# Fitting a minibinder to the acidic pocket of an RNase H domain

An acidic pocket is an awkward place to bind. Its carboxylates are well solvated, so a partner that displaces their water must offer charge or hydrogen bonds in return. The site on this bacterial RNase H type-1 domain-containing protein also has basic residues, exposed loop backbone and a small hydrophobic patch around its rim, so a binder faces several kinds of chemistry at once.

Target sequence: MQTKQNHKIIIYTDGGARGNPGPAAIGAVIGDPSNKLGASKTYAETIGKTTNNVAEYKAVIMAIKKAEELFGKAKAKETEIEIRSDSELLVKQQKGEYKIKEESLKKLSAEIGVLKQNFKEISFVAIRREKNKEADKLVNQALDA

Starting binder: QNEEARQNDIDNSVQMVQRGAPDLRNNFPRDMRPEADRYAAEIRRRPGLSEAELRALFRRMYDAYLRERARRRRAAQ

Folding the sequences together gives this model.
Amino acid sequence: MQTKQNHKIIIYTDGGARGNPGPAAIGAVIGDPSNKLGASKTYAETIGKTTNNVAEYKAVIMAIKKAEELFGKAKAKETEIEIRSDSELLVKQQKGEYKIKEESLKKLSAEIGVLKQNFKEISFVAIRREKNKEADKLVNQALDA
Amino acid sequence: QNEEARQNDIDNSVQMVQRGAPDLRNNFPRDMRPEADRYAAEIRRRPGLSEAELRALFRRMYDAYLRERARRRRAAQ
């Protein structure tokens, strides 16, 4: 059922490859700050052979899609999402502070732009890896399976 | 291909060093983190490296990583 008066969701994402390119996986922890009995939802999957930065971007894309699926279009339009990532490159690129040179990342950034339209707002915050342990664990577990 | 991916990681890392944002650990594959940590320390000890010198340093880092990865594969056989 609907939670009371919570329009802000915090999402932790992580992605990475072993090798460059190499086997890669992505992970997301989708939280509801109200957290009423609905503990964080976690997602993880392998994404084939790719690079570390492509994986970071794909983790964000997966997380946004899963959030829309969880909340539905109407609720998503009223929801602010804060994406927390330990990729300073990704965060600075999404904030327009760093240039995106790589064509594959430009395509993924454009996809994020389309997905942002489904929400009231999507913002990005860089965090230290030590603060992203759960998402990191999901990625490692997917790579190890 | 592999060289394109390597070049892209180096390009991104050079940009970050030049902007004073030296947390390079997430720019590289997860199994390359020990090498990334060592070379980031070297970059910090050598302020004033030119772009060409930074690129050479990152290429040395990748070469070291590739040698270690090959050694691990042989040892696992």

The 77-residue binder meets the site mainly through its first helix and the following loop. Each mutant is made from the working design, the best so far, and compared with it. All structures and binding effects here come from computer prediction, not laboratory measurement.

## 1. P29D, R33K, Y65N

With P29D, R33K and Y65N, predicted affinity decreases sharply, and the mutant has no reliable pose. In the working design, binder P29 rests against target G19 and N20, R33 lies along target R129, and Y65 grazes target G19. Replacing proline may loosen the loop while adding a negative charge near an acidic site.

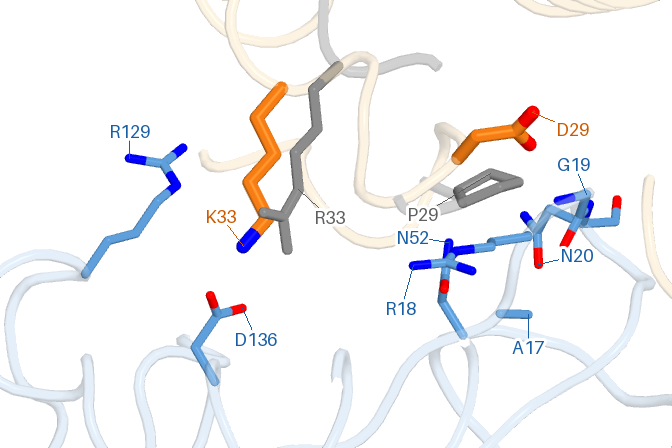
P29D and R33K near target G19, N20 and R129, with old side chains gray, new ones orange and target residues blue. Only one of the repeated predictions is pictured each time, with dashes for its possible hydrogen bonds; the discussion ignores those that don't recur across predictions.

## 2. Q1I, N12S, R19F, N26D

The edits Q1I, N12S, R19F and N26D are predicted to weaken binding greatly, leaving its geometry uncertain. Binder N26 normally sits against target D86 and hydrogen-bonds to its backbone, so aspartate would bring like charges together. Phenylalanine also cannot reproduce binder R19's hydrogen bond to the target E97 backbone.

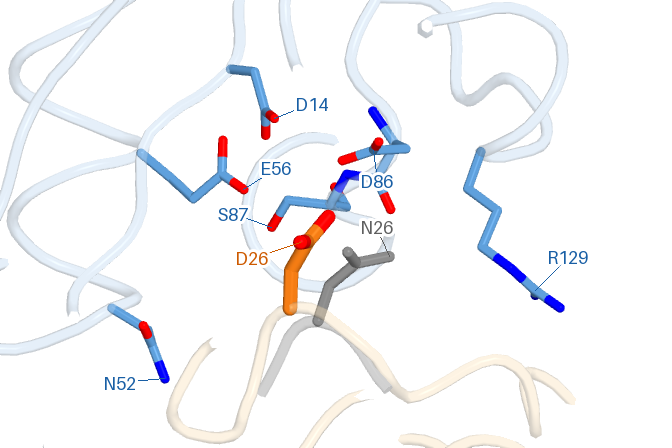
N26D beside target N52, D86 and S87.

## 3. Q15D, R30E

Q15D and R30E send computed binding far down, with no convincing complex. Binder Q15 only brushes the target, whereas R30 forms salt bridges with target D14 and D136 and a hydrogen bond to target N140. Reversing that charge probably turns attraction into repulsion.

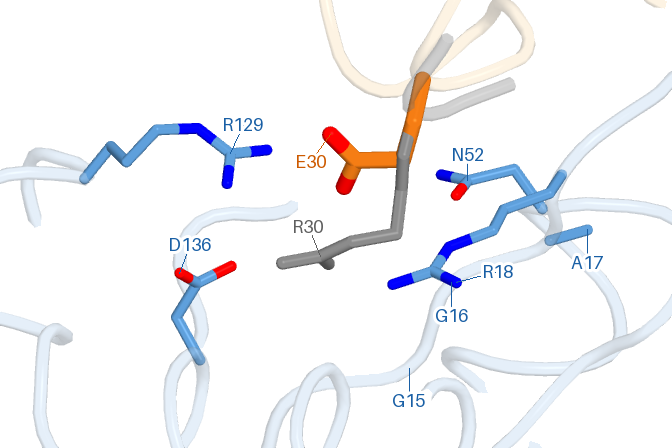
R30E among target G16, A17 and D136.

## 4. A5S, N12M, R33Q

Carrying A5S, N12M and R33Q, this mutant ranks far lower and cannot be placed with confidence. The original first-helix residues, A5 and N12, touch target N20 and L89 respectively. Glutamine at binder 33 would remove a like-charge pairing with target R129, but any benefit is invisible in this combination.

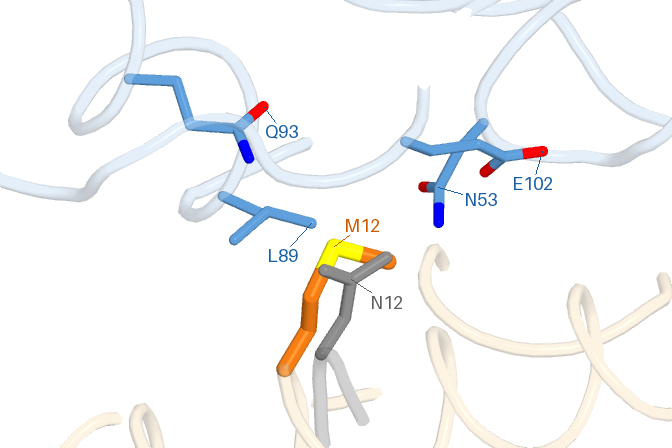
N12M near target L89 and E102.

## 5. Q15L, R30L, R33Y, R69K

Together, Q15L, R30L, R33Y and R69K are predicted to diminish binding, and the pose becomes unreliable. Leucine at binder 30 might preserve arginine's packing on target V139, but it offers nothing to the carboxylates of target D14 and D136. That is a plausible cost, although the other edits may contribute.

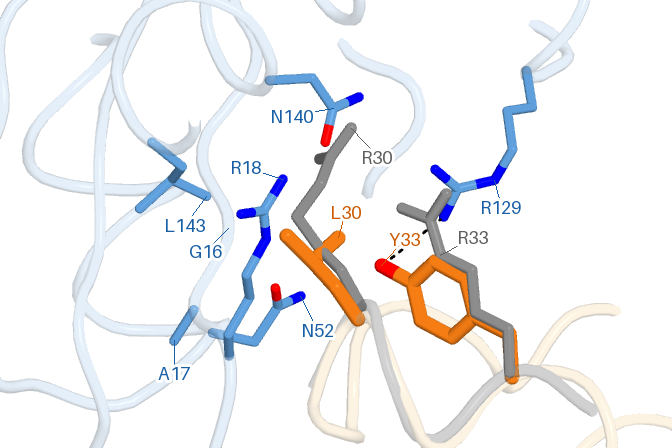
R30L and R33Y near target G16, R129 and N140.

## 6. R6I, N26S

Predicted affinity increases with R6I and N26S. Binder position 6 only skims target N20 before and after. In the loop, S26 retains the hydrogen bonds to target N52 and the D86 backbone, adds one to the D86 side chain, and nestles against target S87. A compact hydroxyl donor seems well suited to this carboxylate. Binder Q15 also settles against target Y98. Both edits enter the working design.

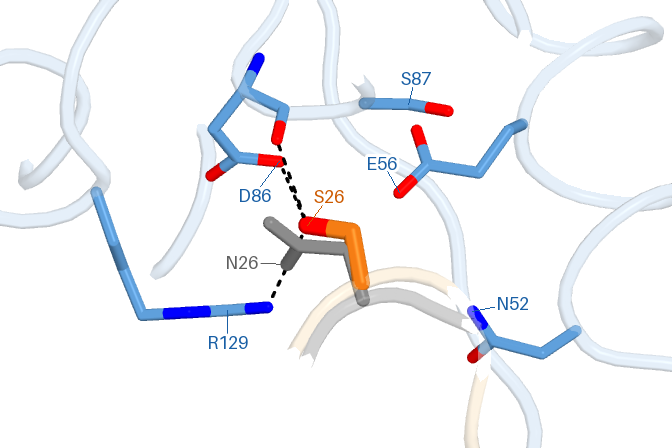
N26S beside target N52, D86 and S87.

## 7. I6L, D9K, S26T, R30F

Combining I6L, D9K, S26T and R30F is predicted to weaken binding severely, and no dependable pose emerges. Phenylalanine cannot supply binder R30's salt bridges. The mutant also alters D9, a hydrogen-bond partner of target N20, and adds a methyl group where S26 meets target D86. Any of these could matter.

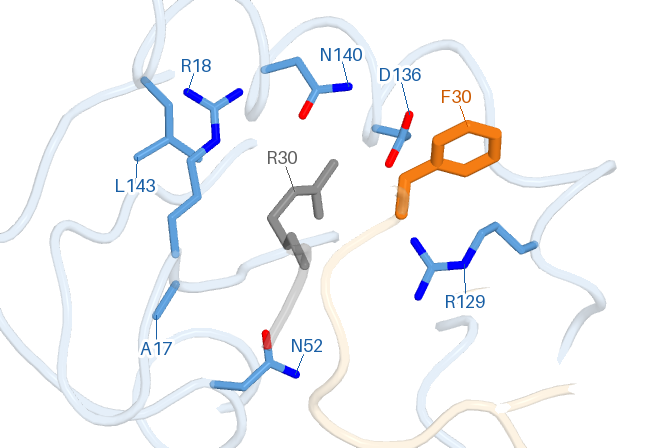
R30F, overlaid on the earlier design's pose, near target A17, D136 and N140.

## 8. I6L, P29I

After I6L and P29I, computed binding goes down steeply and the docking is uncertain. Binder I6 makes minimal contact, so suspicion falls on the loss of P29 against target G19 and N20. Isoleucine is also nonpolar, which suggests that the ring's shape or backbone restraint matters, though the edit is not tested alone.

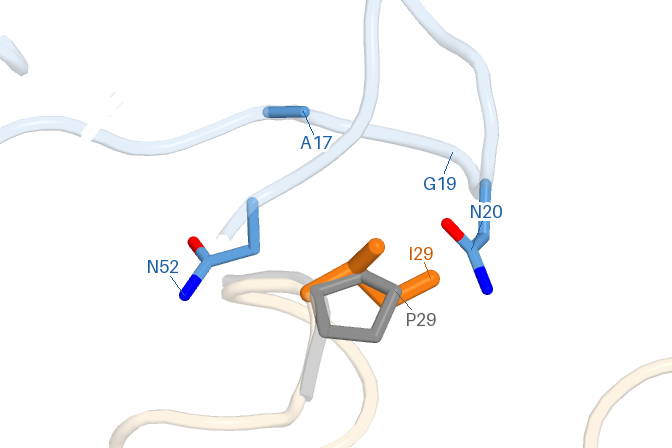
P29I next to target G19 and N20.

## 9. N27D, R30Y, Y62F

The N27D, R30Y and Y62F mutant ranks much lower, with no trustworthy arrangement on the target. Tyrosine can donate a hydrogen bond but lacks the positive charge that binder R30 presents to target D14 and D136. In the third helix, Y62F deletes the hydroxyl that bonds to target N20.

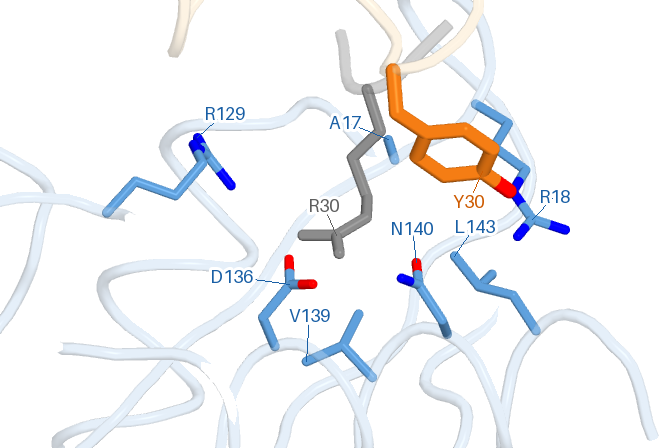
R30Y, superimposed on the earlier design's pose, near target D136, V139 and N140.

## 10. Q1S, N27R

Predicted affinity decreases greatly with Q1S and N27R, and the binder's placement is unresolved. Binder Q1 bonds to the target N20 backbone, while N27 lightly touches target N52, N53 and L89. Such modest contacts do not readily explain the drop, but arginine may be too large for the space at 27.

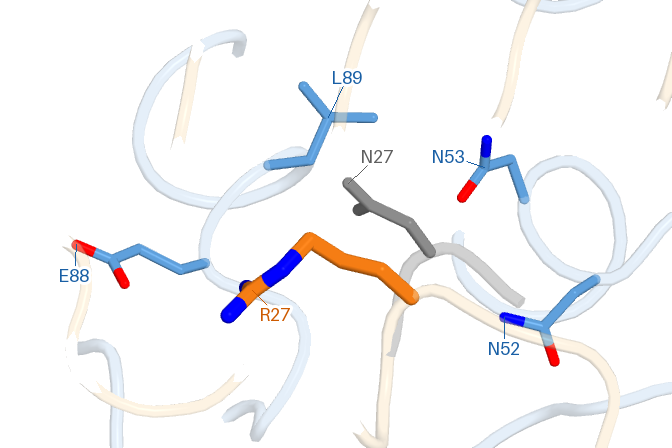
N27R among target N52, N53 and L89.

## 11. P22S, A64E

P22S and A64E are predicted to boost binding. In the binder loop, P22 makes only glancing contact with target E88, whereas S22 hydrogen-bonds to it through both backbone and side chain. Replacing proline frees a backbone NH, and serine adds a hydroxyl, both good partners for a carboxylate. Position 64 stays off the interface, making serine the likelier contributor. Both edits are kept.

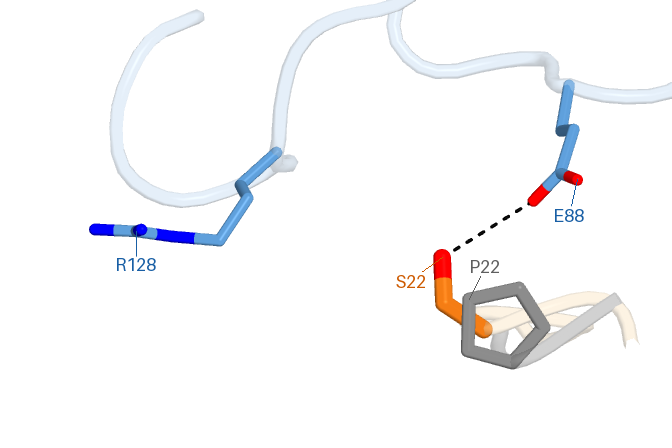
P22S near target E88 and R128.

## 12. I6D, R25F

Computed binding goes down with I6D and R25F. Binder position 6 remains at the fringe of target N20. At 25, phenylalanine packs against target R129 and removes a like-charge pairing, but gives up the salt bridge to target E130. Hydrogen bonds from binder N8 to target E102 and from S26 to the target D86 side chain also disappear. These losses may outweigh the new packing.

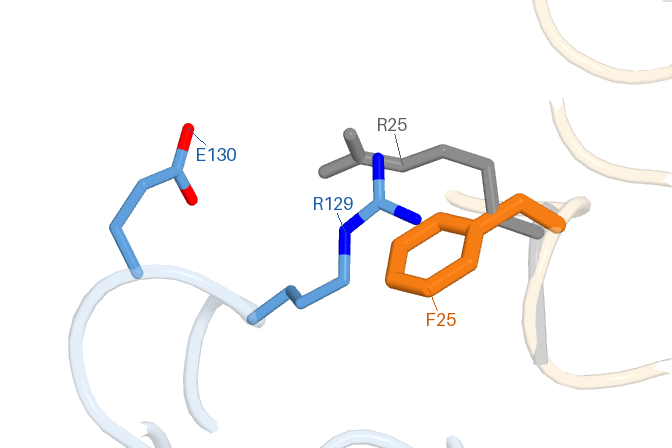
R25F beside target R129 and E130.

## 13. S13G, R19H, L57I

The trio S13G, R19H and L57I is predicted to strengthen binding. Binder H19 still packs on target Y98, as suits a flat ring, but lacks arginine's bond to the target E97 backbone. Positions 13 and 57 make no lasting target contact.

Elsewhere, binder A5 gains a backbone hydrogen bond to target N20, and N27 bonds to target N53. Binder N8, M16 and R25 lose interactions with target E102, E88 and E130, respectively. This mixed exchange does not clearly explain the gain. All three edits carry forward.

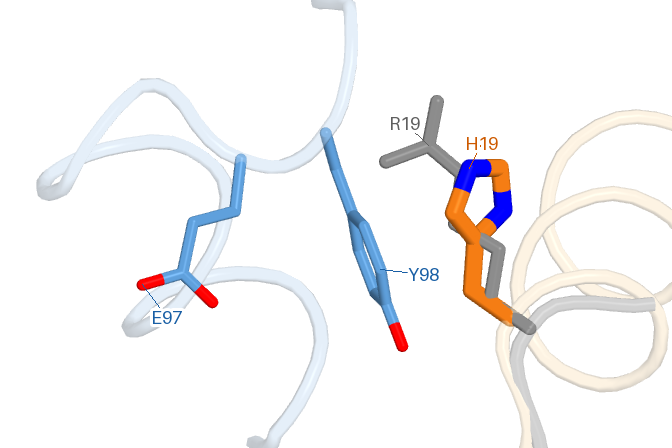
R19H beside target E97 and Y98.

## 14. D9H, H19M

D9H and H19M make predicted affinity decrease sharply. Locally, little changes: binder H9 still bonds to target N20, and M19 still rests on target Y98. However, binder A5 loses its backbone bond to target N20, S26 its packing on target S87, and R33 its salt bridge with target D136. The edits may shift the whole binder while preserving their own contacts.

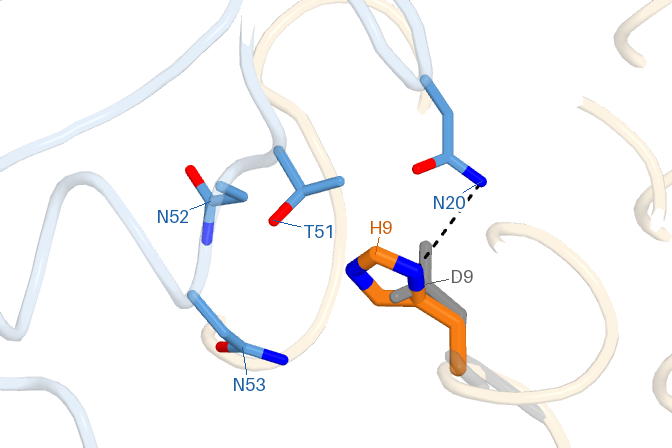
D9H near target N20, T51 and N53.

## 15. S22A, F28V, R30P, D31L

S22A, F28V, R30P and D31L are predicted to diminish binding drastically, and no credible pose remains. Proline at binder 30 has neither arginine's charge nor a backbone NH to offer target A17. Alanine removes the hydroxyl facing target E88, and leucine cannot replace binder D31's hydrogen bond to the target G19 backbone.

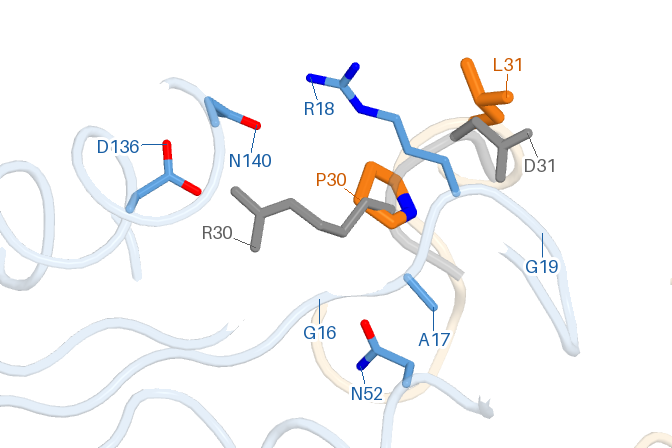
R30P and D31L near target A17, G19 and D136.

## 16. A5L, D9E, Q15F, D23K

With A5L, D9E, Q15F and D23K, the mutant ranks far lower and its orientation is in doubt. Binder A5 and D9 both engage target N20, so larger side chains may crowd that loop. Phenylalanine also lacks the amide with which binder Q15 bonds to the target K99 backbone.

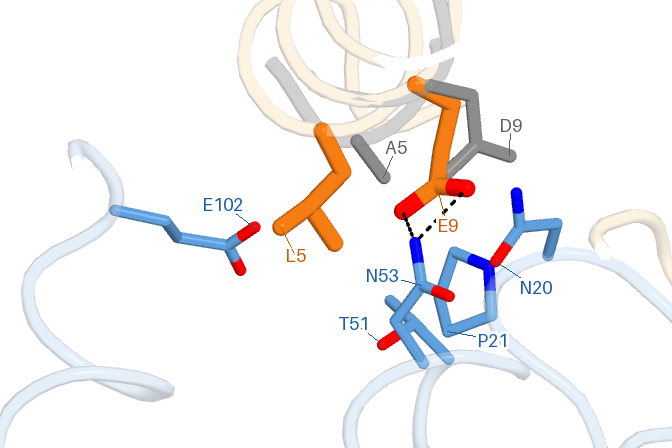
A5L and D9E near target N20, P21 and T51.

## 17. A5S, M32A, A36V, E51D

Computed binding goes up with A5S, M32A, A36V and E51D. Only position 5 contacts the target steadily. Serine keeps alanine's backbone bond to target N20 and adds hydrogen bonds to that residue's backbone and side chain, with little extra bulk.

Binder S26 regains its bond to the target D86 side chain, and the R30 backbone bonds to target N52, while P29 and R30 shed some packing. A5S also appears in the much lower-ranked mutant 4, so its value may depend on the accompanying edits. All four join the working design.

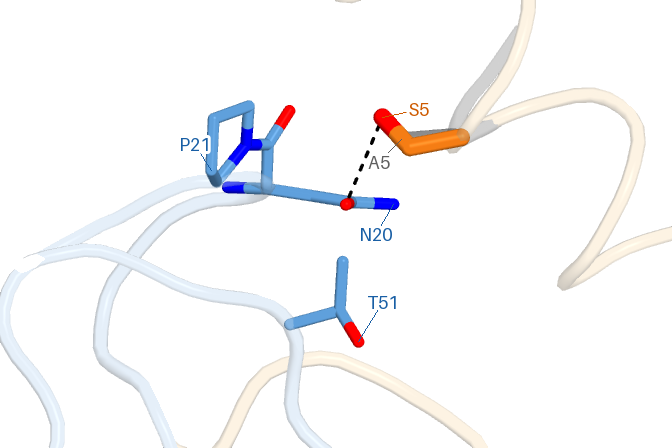
A5S beside target N20, P21 and T51.

## 18. A21Q, P29E, R33Y

A21Q, P29E and R33Y are predicted to weaken binding greatly, leaving no well-defined complex. Binder A21 is peripheral, but P29 rests on target G19, and R33 pairs with target D136 despite lying near target R129. Losing both the loop's proline and that salt bridge could account for the decline.

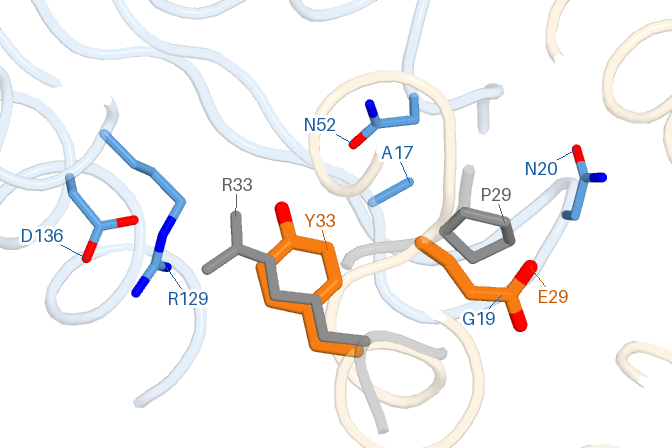
P29E and R33Y near target G19, R129 and D136.

## What this target wants

The best design is mutant 17, which ranks far higher than the start and has a confidently predicted interface. It carries A5S, R6I, S13G, R19H, P22S, N26S, M32A, A36V, E51D, L57I and A64E.

Final binder: QNEESIQNDIDNGVQMVQHGASDLRSNFPRDARPEVDRYAAEIRRRPGLSDAELRAIFRRMYDEYLRERARRRRAAQ

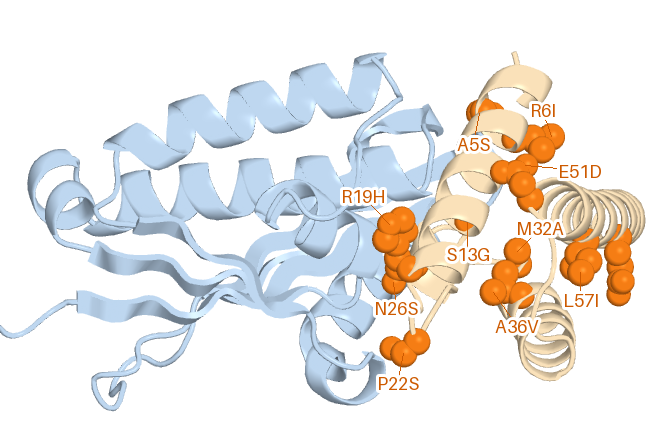
The final complex, with the target pale blue, the binder pale orange and side chains that differ from the start as orange spheres.

The predictions favor arginine at binder 30, paired with target D14 and D136, and supported by P29 against target G19 and R33 near target D136. Every mutant that replaces one of these ranks lower, although each also carries other edits.

Around that center, they favor small hydroxyl side chains: binder S5 for target N20, S22 for target E88, and S26 for target D86. Binder D9 and Y62 supply further hydrogen bonds to target N20, while N27 and D31 bond to target N53 and G19. Along the first helix, binder N12 and M16 cover target L89, and Q15 and H19 lie against target Y98.

The predictions argue against negative charge at binder 26 or 30, loss of the proline at 29, and larger side chains at 5, 9 or 27. They favor keeping the charged anchor and adding compact hydrogen-bond donors where the binder already lies close to the target.